The target is the T9SS type A sorting domain-containing protein from candidate division WOR-3 bacterium.

Target sequence: MGSDIGIEQTPEPTMAGALRLVIYPNPFGNHLEIKFQIPEQGVASSQKSVVSLKIYDATGRLVRCLALDAKRLAPVVWDGTDDSGRKLPAGIYFIRVESDEFKETEKVILLR

Starting binder, 80 residues: GKPKKYDIDALIRFFERLLKKVKKPIPREEVRNTIRFAKGDAKKMSVRRLKIIFDGILETYSKFMSPEDVAELKRLMRPQ

Predicted structure:
Amino acid sequence: MGSDIGIEQTPEPTMAGALRLVIYPNPFGNHLEIKFQIPEQGVASSQKSVVSLKIYDATGRLVRCLALDAKRLAPVVWDGTDDSGRKLPAGIYFIRVESDEFKETEKVILLR
Amino acid sequence: GKPKKYDIDALIRFFERLLKKVKKPIPREEVRNTIRFAKGDAKKMSVRRLKIIFDGILETYSKFMSPEDVAELKRLMRPQ
């Protein structure tokens, strides 16, 4: 019997190892900077695989996908284009960053 | 019922007033992006698409605004 009672709004209890996204500006027009804040102790184990960064539109369709090096999570700049470099329309998008150890999702608003 | 639409000019004036406030919690670049959108592409978009975007803007800004400003923005973001 699975419990499906509501989604927890608070951060995960693994705060010592939790990844946080700092996204600016939001709403954005030309570019969006995505920075990763990692507690020092939580990501010391560098044997882990890739971190994926995926961007979805409001209907849940994947529009951009990046694989990132978990050992070196440099800031990412997104200019509101899909994987083919085509400009996406104004709207709401979801940025999901995921690995074996964490998942984070942020809602962003693209305004042209 | 009759067709509904947003009063885009009133929304522009609202966000321009937000930019003039001296209190620091207002995210100025984000508000400027919103004003630019309202003056441009927003005027060419359907009410349905605008509703999705404006609902998101309201959610994003409400935590940076006074209760009075939140109430006014909510009123402006109901299509008339």

The structures here are computer models, and the effects on binding are predictions made by scoring those modelled interfaces, not laboratory measurements.

What happens when two polar residues of the binder become hydrophobic, with p.Glu29Val in the second helix and p.Arg49Phe in the third? The pair is predicted to diminish binding greatly, so the starting design remains the best design so far. Before the swaps, Glu29 hydrogen-bonds to the target's Tyr24 and lies against Tyr24 and Pro25, while the side chain of Arg49 hydrogen-bonds to the backbone of the target's Ala90. Afterwards the model cannot place the binder reliably, so no new contacts can be read. Valine and phenylalanine side chains cannot make hydrogen bonds, which may be part of the problem, but the two swaps are not separated.

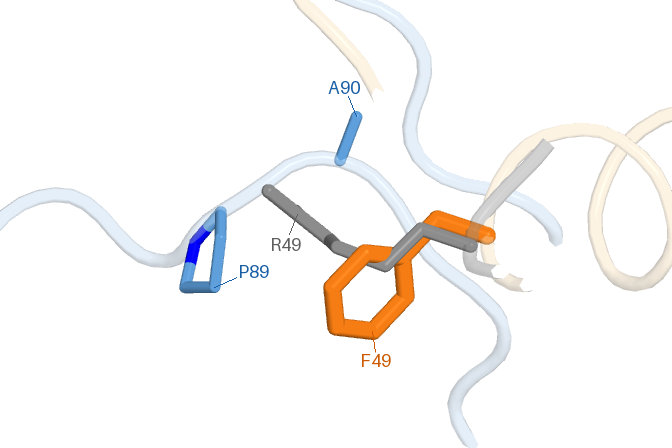
Close-up of p.Arg49Phe near the target's Pro89 and Ala90, with the old side chain gray, the new one orange and the target's residues blue; the variant is laid onto the earlier design's pose. These views use one predicted model apiece and draw its polar contacts as dashes; some don't hold up in repeat predictions, and the text doesn't count them.

What if p.Phe37Val trims a ring in the binder's second helix while p.Glu59Lys reverses a charge in the third? This step is predicted to be severely damaging, and neither swap is kept. Phe37 starts out against the target's Ala90 and Leu111, and Glu59 forms a salt bridge with the target's Lys107. The variant has no trustworthy placement. A likely reason is that lysine at 59 would set positive charge against positive charge, though the smaller side chain at 37 could also contribute.

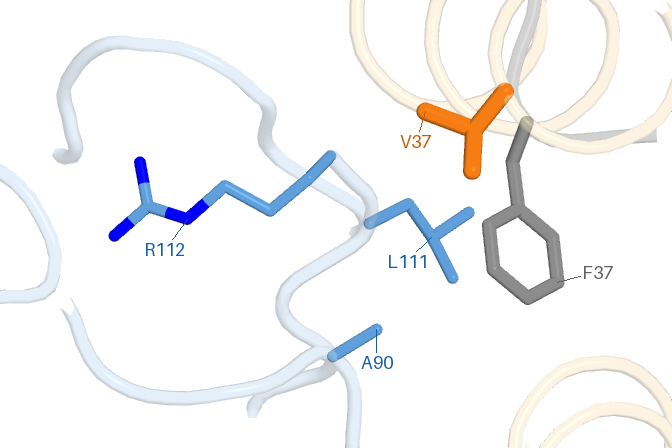
Close-up of p.Phe37Val, the variant laid onto the earlier design's pose, with the target's Ala90, Leu111 and Arg112.

How does the interface respond to three swaps at once: p.Glu29Gln, p.Phe37Met and p.Ile57Arg? Binding is predicted to drop sharply, and the best design so far is unchanged. Glu29 and Phe37 have the roles already described, and Ile57, in the third helix, rests on the target's Leu111. Again the model gives no dependable pose. Arginine puts a charge where a greasy side chain met a greasy partner, a plausible source of trouble, but the step cannot say how much each swap costs.

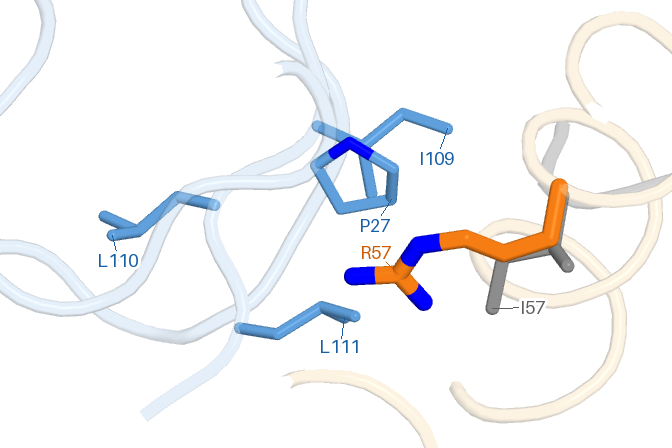
Close-up of p.Ile57Arg, the variant laid onto the earlier design's pose, with the target's Pro27, Ile109, Leu110 and Leu111.

What do p.Glu29Arg, a charge reversal in the second helix, and p.Ile52Met, a change of hydrophobic shape in the third, do together? They are predicted to be damaging, and the earlier residues stay. Arg29 still lies against the target's Pro25 but loses both the hydrogen bond and the packing with Tyr24. Ile52 sits firmly against the target's Ile92, whereas Met52 makes only light contact with Ile92 and Ala58. The weaker contacts at both positions probably matter, in unknown proportion.

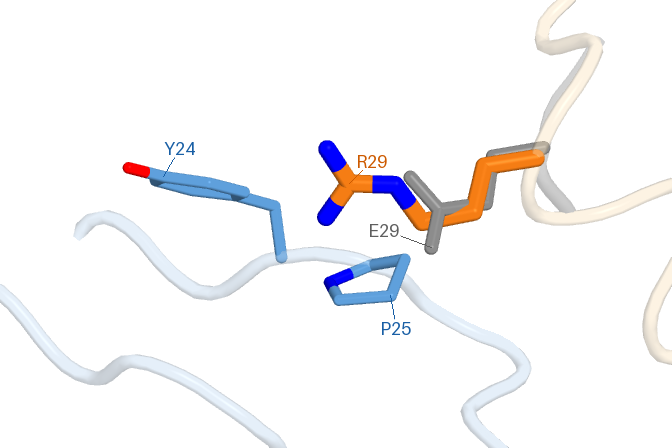
Close-up of p.Glu29Arg beside the target's Tyr24 and Pro25.

Suppose the edge of the interface becomes greasier through p.Glu29Ile, p.Glu30Met and p.Thr60Phe: what then? The trio is predicted to diminish binding, and the best design so far carries on without it. Ile29 keeps Pro25 but loses Tyr24. Met30 still covers the target's Pro25, Asn26 and Pro27, yet gives up Tyr24 and the hydrogen bond that Glu30 makes to the backbone of Asn26. Phe60 gains firm contact with Asn26 and Pro27. The binder also shifts, bringing its own Pro27 and Phe64 against the target's Ile7, and its Thr34 against Leu111. The added contacts evidently do not compensate, perhaps because the polar interactions are gone.

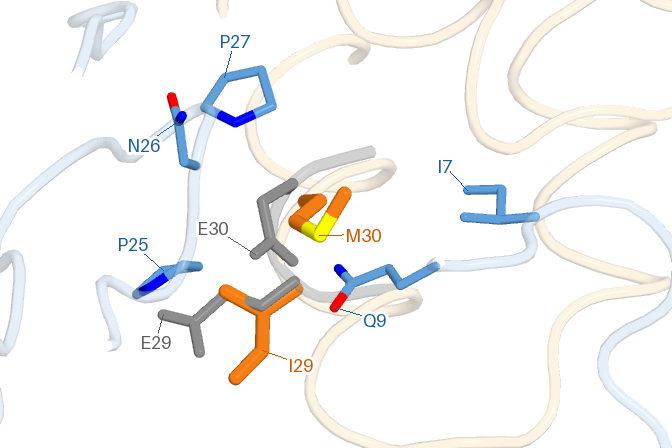
Close-up of p.Glu30Met and p.Glu29Ile, the old binder laid onto the new pose, with the target's Ile7, Gln9, Pro25, Asn26 and Pro27.

And if the same region is changed with polar residues, using p.Glu30Gln and p.Asp41Lys in the second helix and p.Thr60Glu in the third? This combination is predicted to boost binding, and all three swaps are carried forward. Gln30 remains against the target's Pro25, Asn26 and Pro27, although in this model it loses Tyr24 and the hydrogen bond to Asn26. Lys41 lies along the target's Arg112, which Asp41 only grazed, and Glu60 settles against Asn26. The fuller contacts at 41 and 60 may outweigh the losses at 30, but the swaps are not tested apart.

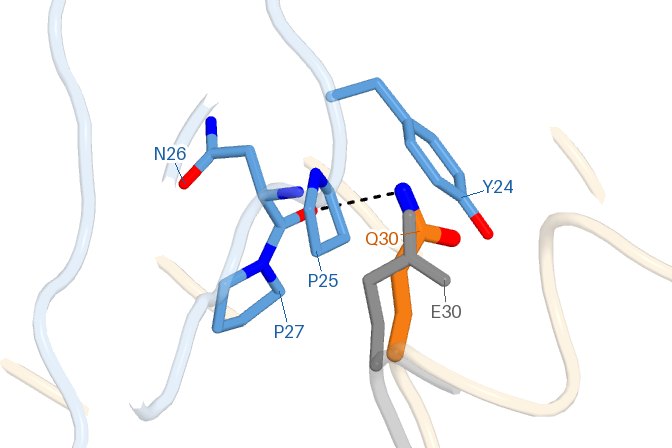
Close-up of p.Glu30Gln with the target's Tyr24, Pro25, Asn26 and Pro27.

Do residues away from the target matter, as with p.Pro27His and p.Lys43Arg, both in the binder's second helix? The pair is predicted to be advantageous, and both swaps join the best design so far. Neither position holds a steady contact with the target before or after. Lys43 and Arg43 are both positively charged, so that swap is chemically mild, while proline to histidine is a larger change. The contacts do not explain the gain.

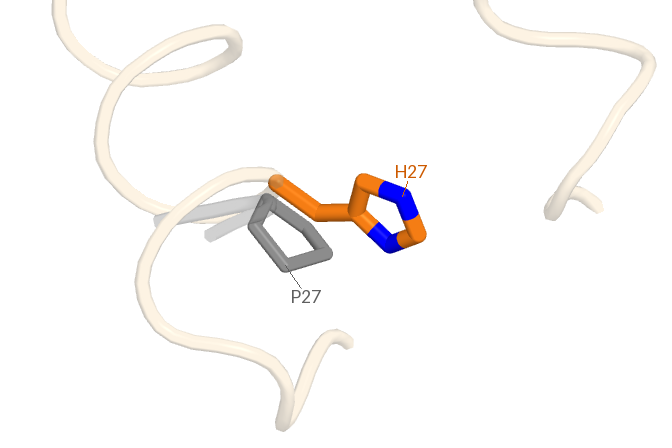
Close-up of p.Pro27His, where no target residue is near enough to be drawn.

What is the effect of p.Ile26Met and p.Arg36Thr in the second helix combined with p.Ile57Trp in the third? Predicted binding falls heavily, and the three swaps are left behind. Ile26 had been resting on the target's Tyr24, Arg36 had been skimming Gly29 and Leu111, and Ile57 had been set against Leu111. The new model offers no placement to rely on. Tryptophan is much bulkier than isoleucine and may not fit at 57, though its partners in this step could share the blame.

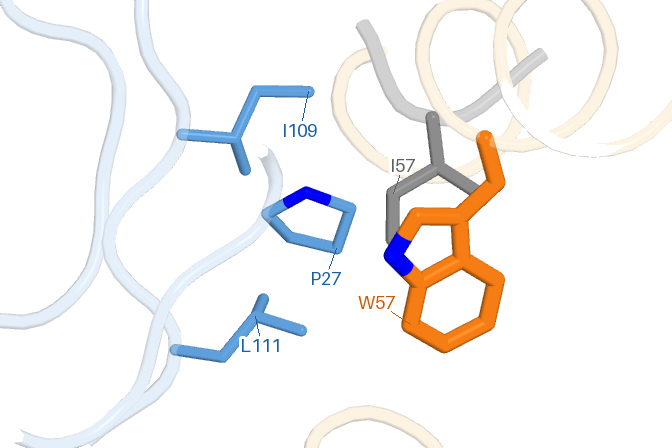
Close-up of p.Ile57Trp with the target's Pro27, Ile109 and Leu111.

How much side chain is needed at three contact positions, tested by p.Gln30Ser, p.Ile52Met and p.Ile53Val? The set is predicted to be damaging, so the longer-standing residues remain. In the best design so far, Gln30 has its hydrogen bond to the backbone of Asn26, and Ser30 keeps it but loses the packing on Pro25, Asn26 and Pro27. Met52 again only skims Ala58 and Ile92. Val53 trades Ile53's firm contact with Ala90 and Gly91 for light touches on Gly91, Ile92, Ile109 and Leu111. Reduced packing at all three positions is a reasonable explanation.

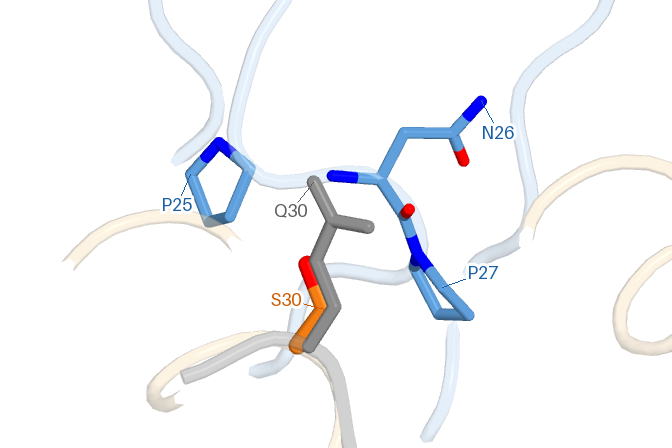
Close-up of p.Gln30Ser with the target's Pro25, Asn26 and Pro27.

What does one methyl group do at position 56 of the third helix, through p.Gly56Ala alone? It is predicted to boost binding, and Ala56 becomes part of the best design so far. Gly56 only grazes the target's Ile92 and Ile109, while Ala56 rests properly against Ile109. Because this swap is made alone, the gain belongs to it. The small nonpolar side chain probably helps by adding contact with a nonpolar neighbor.

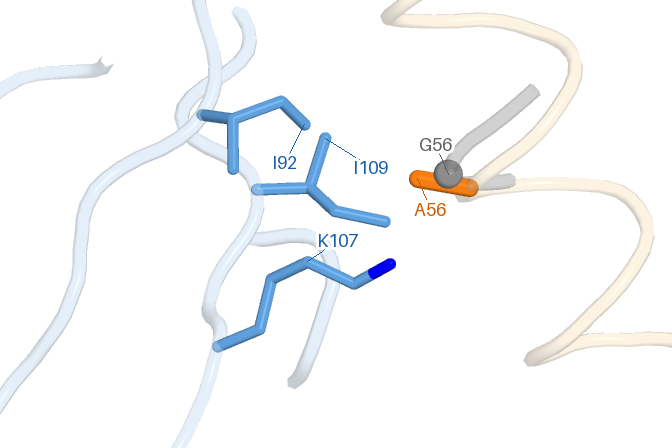
Close-up of p.Gly56Ala with the target's Ile92, Lys107 and Ile109.

What follows from shortening two second-helix side chains with p.Glu29Ala and p.Arg36Asn? The result is predicted to diminish binding, and neither swap is adopted. Glu29 now lies against the target's Pro25, without its earlier link to Tyr24, and Ala29 has no steady contact at all. Position 36 has none before or after. The lost contact at 29 is the only visible clue, and alanine's small size would account for it.

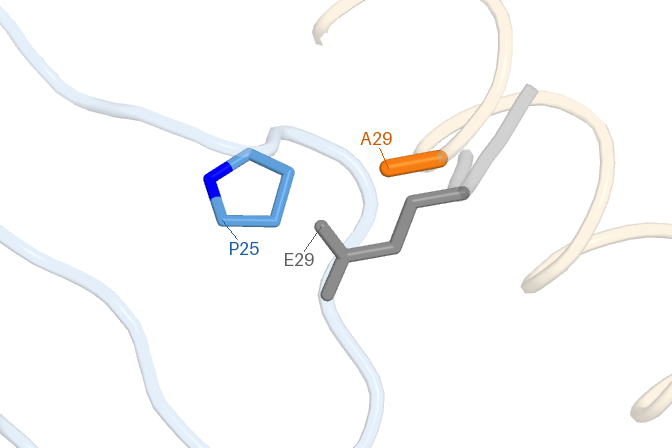
Close-up of p.Glu29Ala beside the target's Pro25.

How do p.Phe37Leu, which removes a ring, and p.Ile52Glu, which introduces a negative charge, fare as a pair? They are predicted to be highly damaging, and the best design so far keeps Phe37 and Ile52. Leu37 only brushes Ala90 and Leu111, and Glu52 only brushes Ile92. Elsewhere, Glu29 loses Pro25, and Gln30 loses Pro25 and Asn26, while the binder's Asn33 gains Leu111. Losing the broad aromatic side chain may loosen the packing, but the share due to Glu52 is unknown.

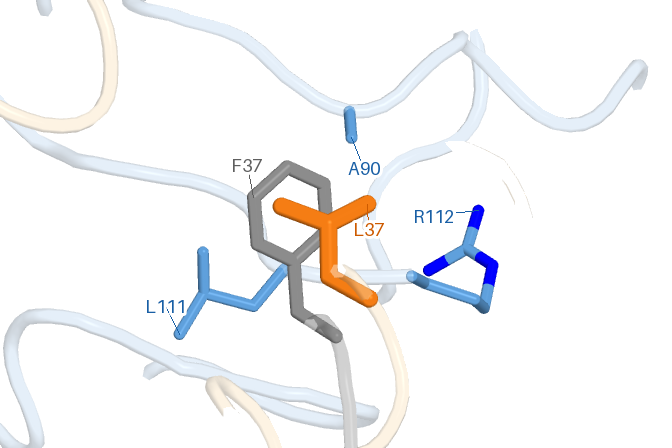
Close-up of p.Phe37Leu with the target's Ala90, Leu111 and Arg112.

Does it matter if the ring stays but gains a hydroxyl, as in p.Phe37Tyr, while p.Glu60Asp shortens an acidic side chain? Together these swaps are predicted to cut binding severely, and both are dropped. Phe37 had been covering Ala90 and Leu111, and Glu60 had been lying against Asn26. The variant yields no reliable pose. One possible cause is the polar hydroxyl in a largely nonpolar spot, although aspartate's shorter reach is not ruled out.

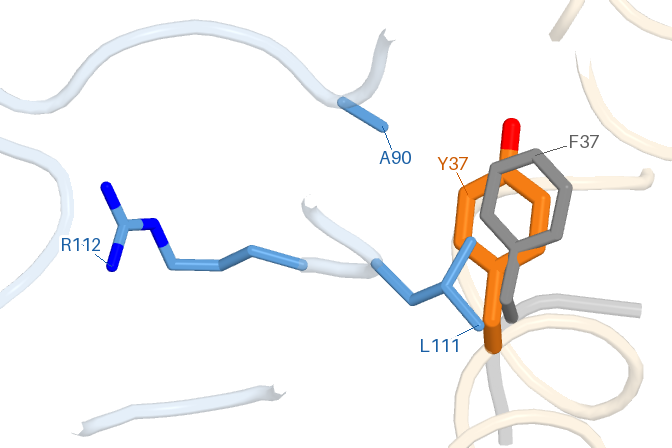
Close-up of p.Phe37Tyr with the target's Ala90, Leu111 and Arg112.

What becomes of the interface when three side chains shrink, with p.Ile26Val, p.Glu29Ser and p.Ile57Val? Binding is predicted to diminish, so the three original side chains stay. Val26 meets the target's Tyr24 where Ile26 met Pro25, and Ser29 merely skims Pro25. Val57 holds on to Ile109 but loses Leu111, which Ile57 had also covered. The smaller side chains plausibly fill the site less well, but no single one can be blamed.

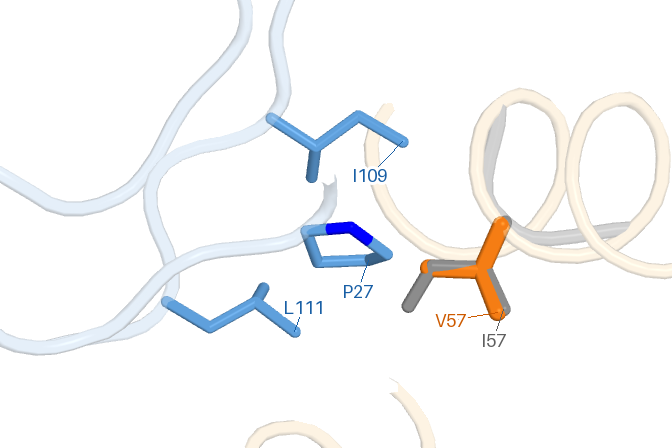
Close-up of p.Ile57Val, the old binder laid onto the new pose, with the target's Pro27, Ile109 and Leu111.

Now consider the third helix: what do p.Ile52Arg and p.Tyr61Leu bring? They are predicted to be advantageous, and both enter the best design so far. This is not obvious from their own contacts: Arg52 only grazes Ile92, where Ile52 sat firmly, and Leu61 only grazes the target's Pro27, where Tyr61 had packed. Nearby, Glu60 gains contact with Ile109. That gain hardly accounts for the whole result, so the cause stays open.

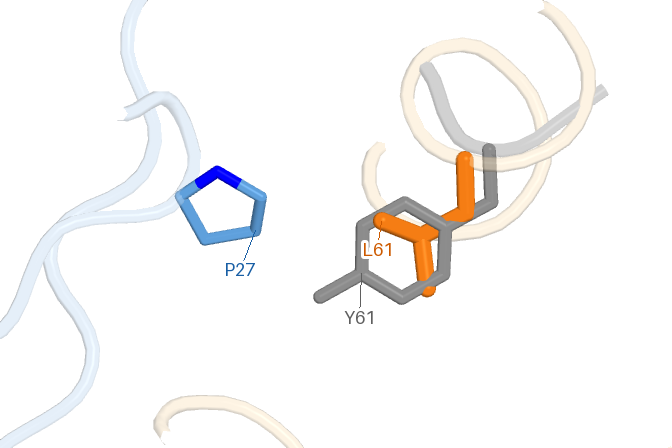
Close-up of p.Tyr61Leu beside the target's Pro27.

Is a shorter polar side chain enough at position 33 of the second helix, tested by p.Asn33Ser alone? The swap is predicted to be tolerated, with no clear change, and Asn33 is retained. Asn33's side chain hydrogen-bonds to the backbone of the target's Pro27, and the residue lies against Phe28. Ser33 loses that packing but forms a hydrogen bond to the backbone of Gly29. Keeping a polar side chain that can hydrogen-bond may be what makes this exchange neutral.

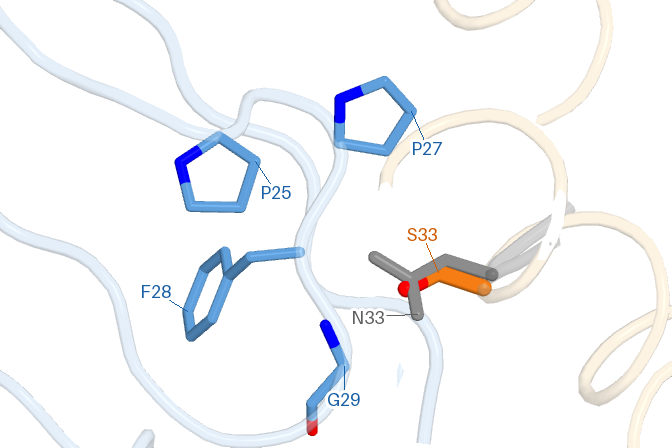
Close-up of p.Asn33Ser with the target's Pro25, Pro27, Phe28 and Gly29.

What does p.Ile53Leu, a swap between two similar hydrophobic residues in the third helix, change by itself? Predicted binding stays about level, and Ile53 is kept. Ile53 rests on the target's Gly91, and Leu53 covers Ala90 as well. The extra contact brings no evident benefit. Since the two side chains match in size and greasiness, a neutral result is unsurprising.

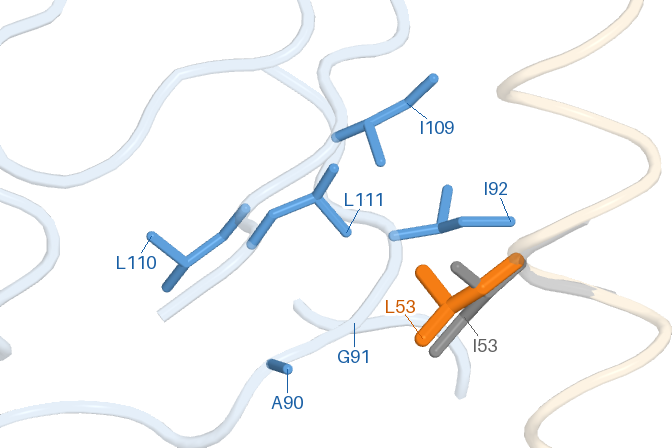
Close-up of p.Ile53Leu with the target's Ala90, Gly91, Ile92, Ile109, Leu110 and Leu111.

What about a larger, aromatic residue at that position, p.Ile53Phe, together with p.Glu29Ala? The two are predicted to be damaging, and the best design so far stands. Phe53 reaches Ala90, Gly91 and Leu111, Ala29 still lies against Pro25, and Lys41 gains Arg112. However, Phe37 loses Ala90 and Ile57 loses Ile109. The bulk of Phe53 may disturb these neighbors, though Glu29 is missing too.

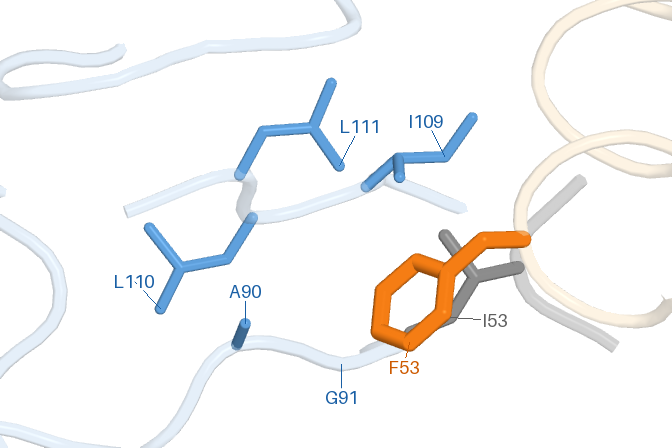
Close-up of p.Ile53Phe with the target's Ala90, Gly91, Ile109, Leu110 and Leu111.

How does p.Ile26Val in the second helix combine with p.Met45Phe in the loop that follows? The pair is predicted to be tolerated, with no clear gain or loss, so neither swap is taken up. Val26 keeps Ile26's contacts with the target's Tyr24 and Pro25. Phe45 lies against Ala90, which Met45 only brushed. Valine resembles isoleucine closely enough to make its part unsurprising, but the added contact from Phe45 brings no visible advantage.

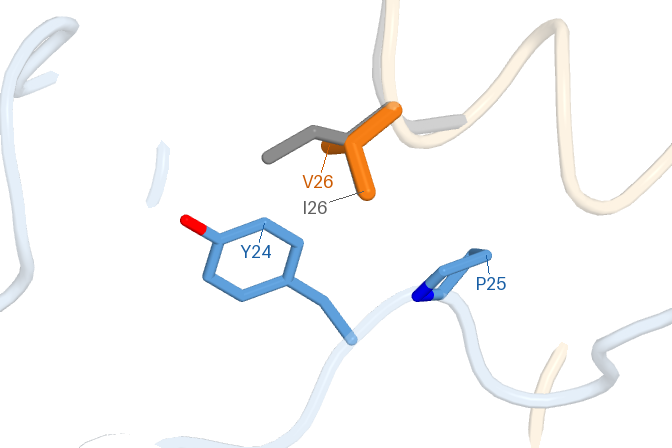
Close-up of p.Ile26Val, the old binder laid onto the new pose, with the target's Tyr24 and Pro25.

The overall best is therefore the design carrying His27, Gln30, Lys41, Arg43, Arg52, Ala56, Glu60 and Leu61, with a large predicted improvement over the start.

Final binder: GKPKKYDIDALIRFFERLLKKVKKPIHREQVRNTIRFAKGKARKMSVRRLKRIFDAILEELSKFMSPEDVAELKRLMRPQ

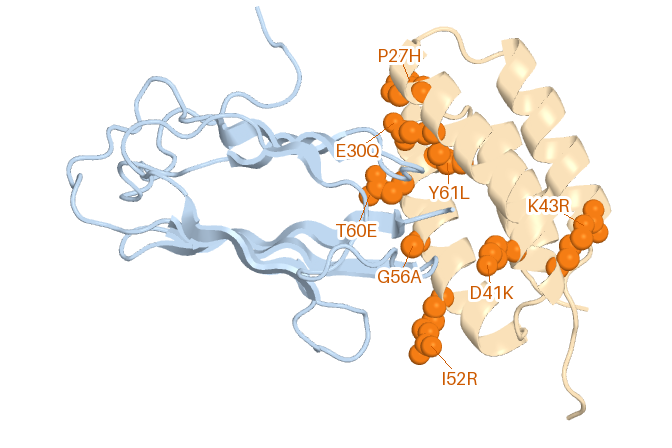
The whole final complex, with the target pale blue, the binder pale orange and the side chains that differ from the start shown as orange spheres.

What does this target want from a binder? The predictions favor a nonpolar core framed by well-placed polar groups. At 37, keep phenylalanine against Ala90 and Leu111: valine, methionine, leucine and tyrosine all appear in strongly damaging steps, though always with other swaps. At 57, isoleucine suits Ile109 and Leu111, while steps with arginine, tryptophan or valine lose ground. At 56, alanine is the clearest gain, because it is tested alone.

Position 53 accepts isoleucine or leucine, while valine and phenylalanine occur only in damaging combinations. Position 26 suits a branched hydrophobic residue near Tyr24 and Pro25, and valine is tolerated there in one pair.

Around this core, the predictions favor Glu59 facing Lys107, and a charge reversal there is best avoided. Glu29 is worth keeping near Pro25, since every step that replaces it is damaging, though never on its own. Position 30 suits glutamine, which can both pack and hydrogen-bond, and position 33 wants a small polar residue, either asparagine or serine. Glu60 adds contact with Asn26 and Ile109.

At 52, arginine belongs to a favorable pair, whereas methionine and glutamate appear only in damaging steps, and the contacts do not show why. More contact alone is no guarantee of a better prediction: what is added must not cost the core or its polar partners.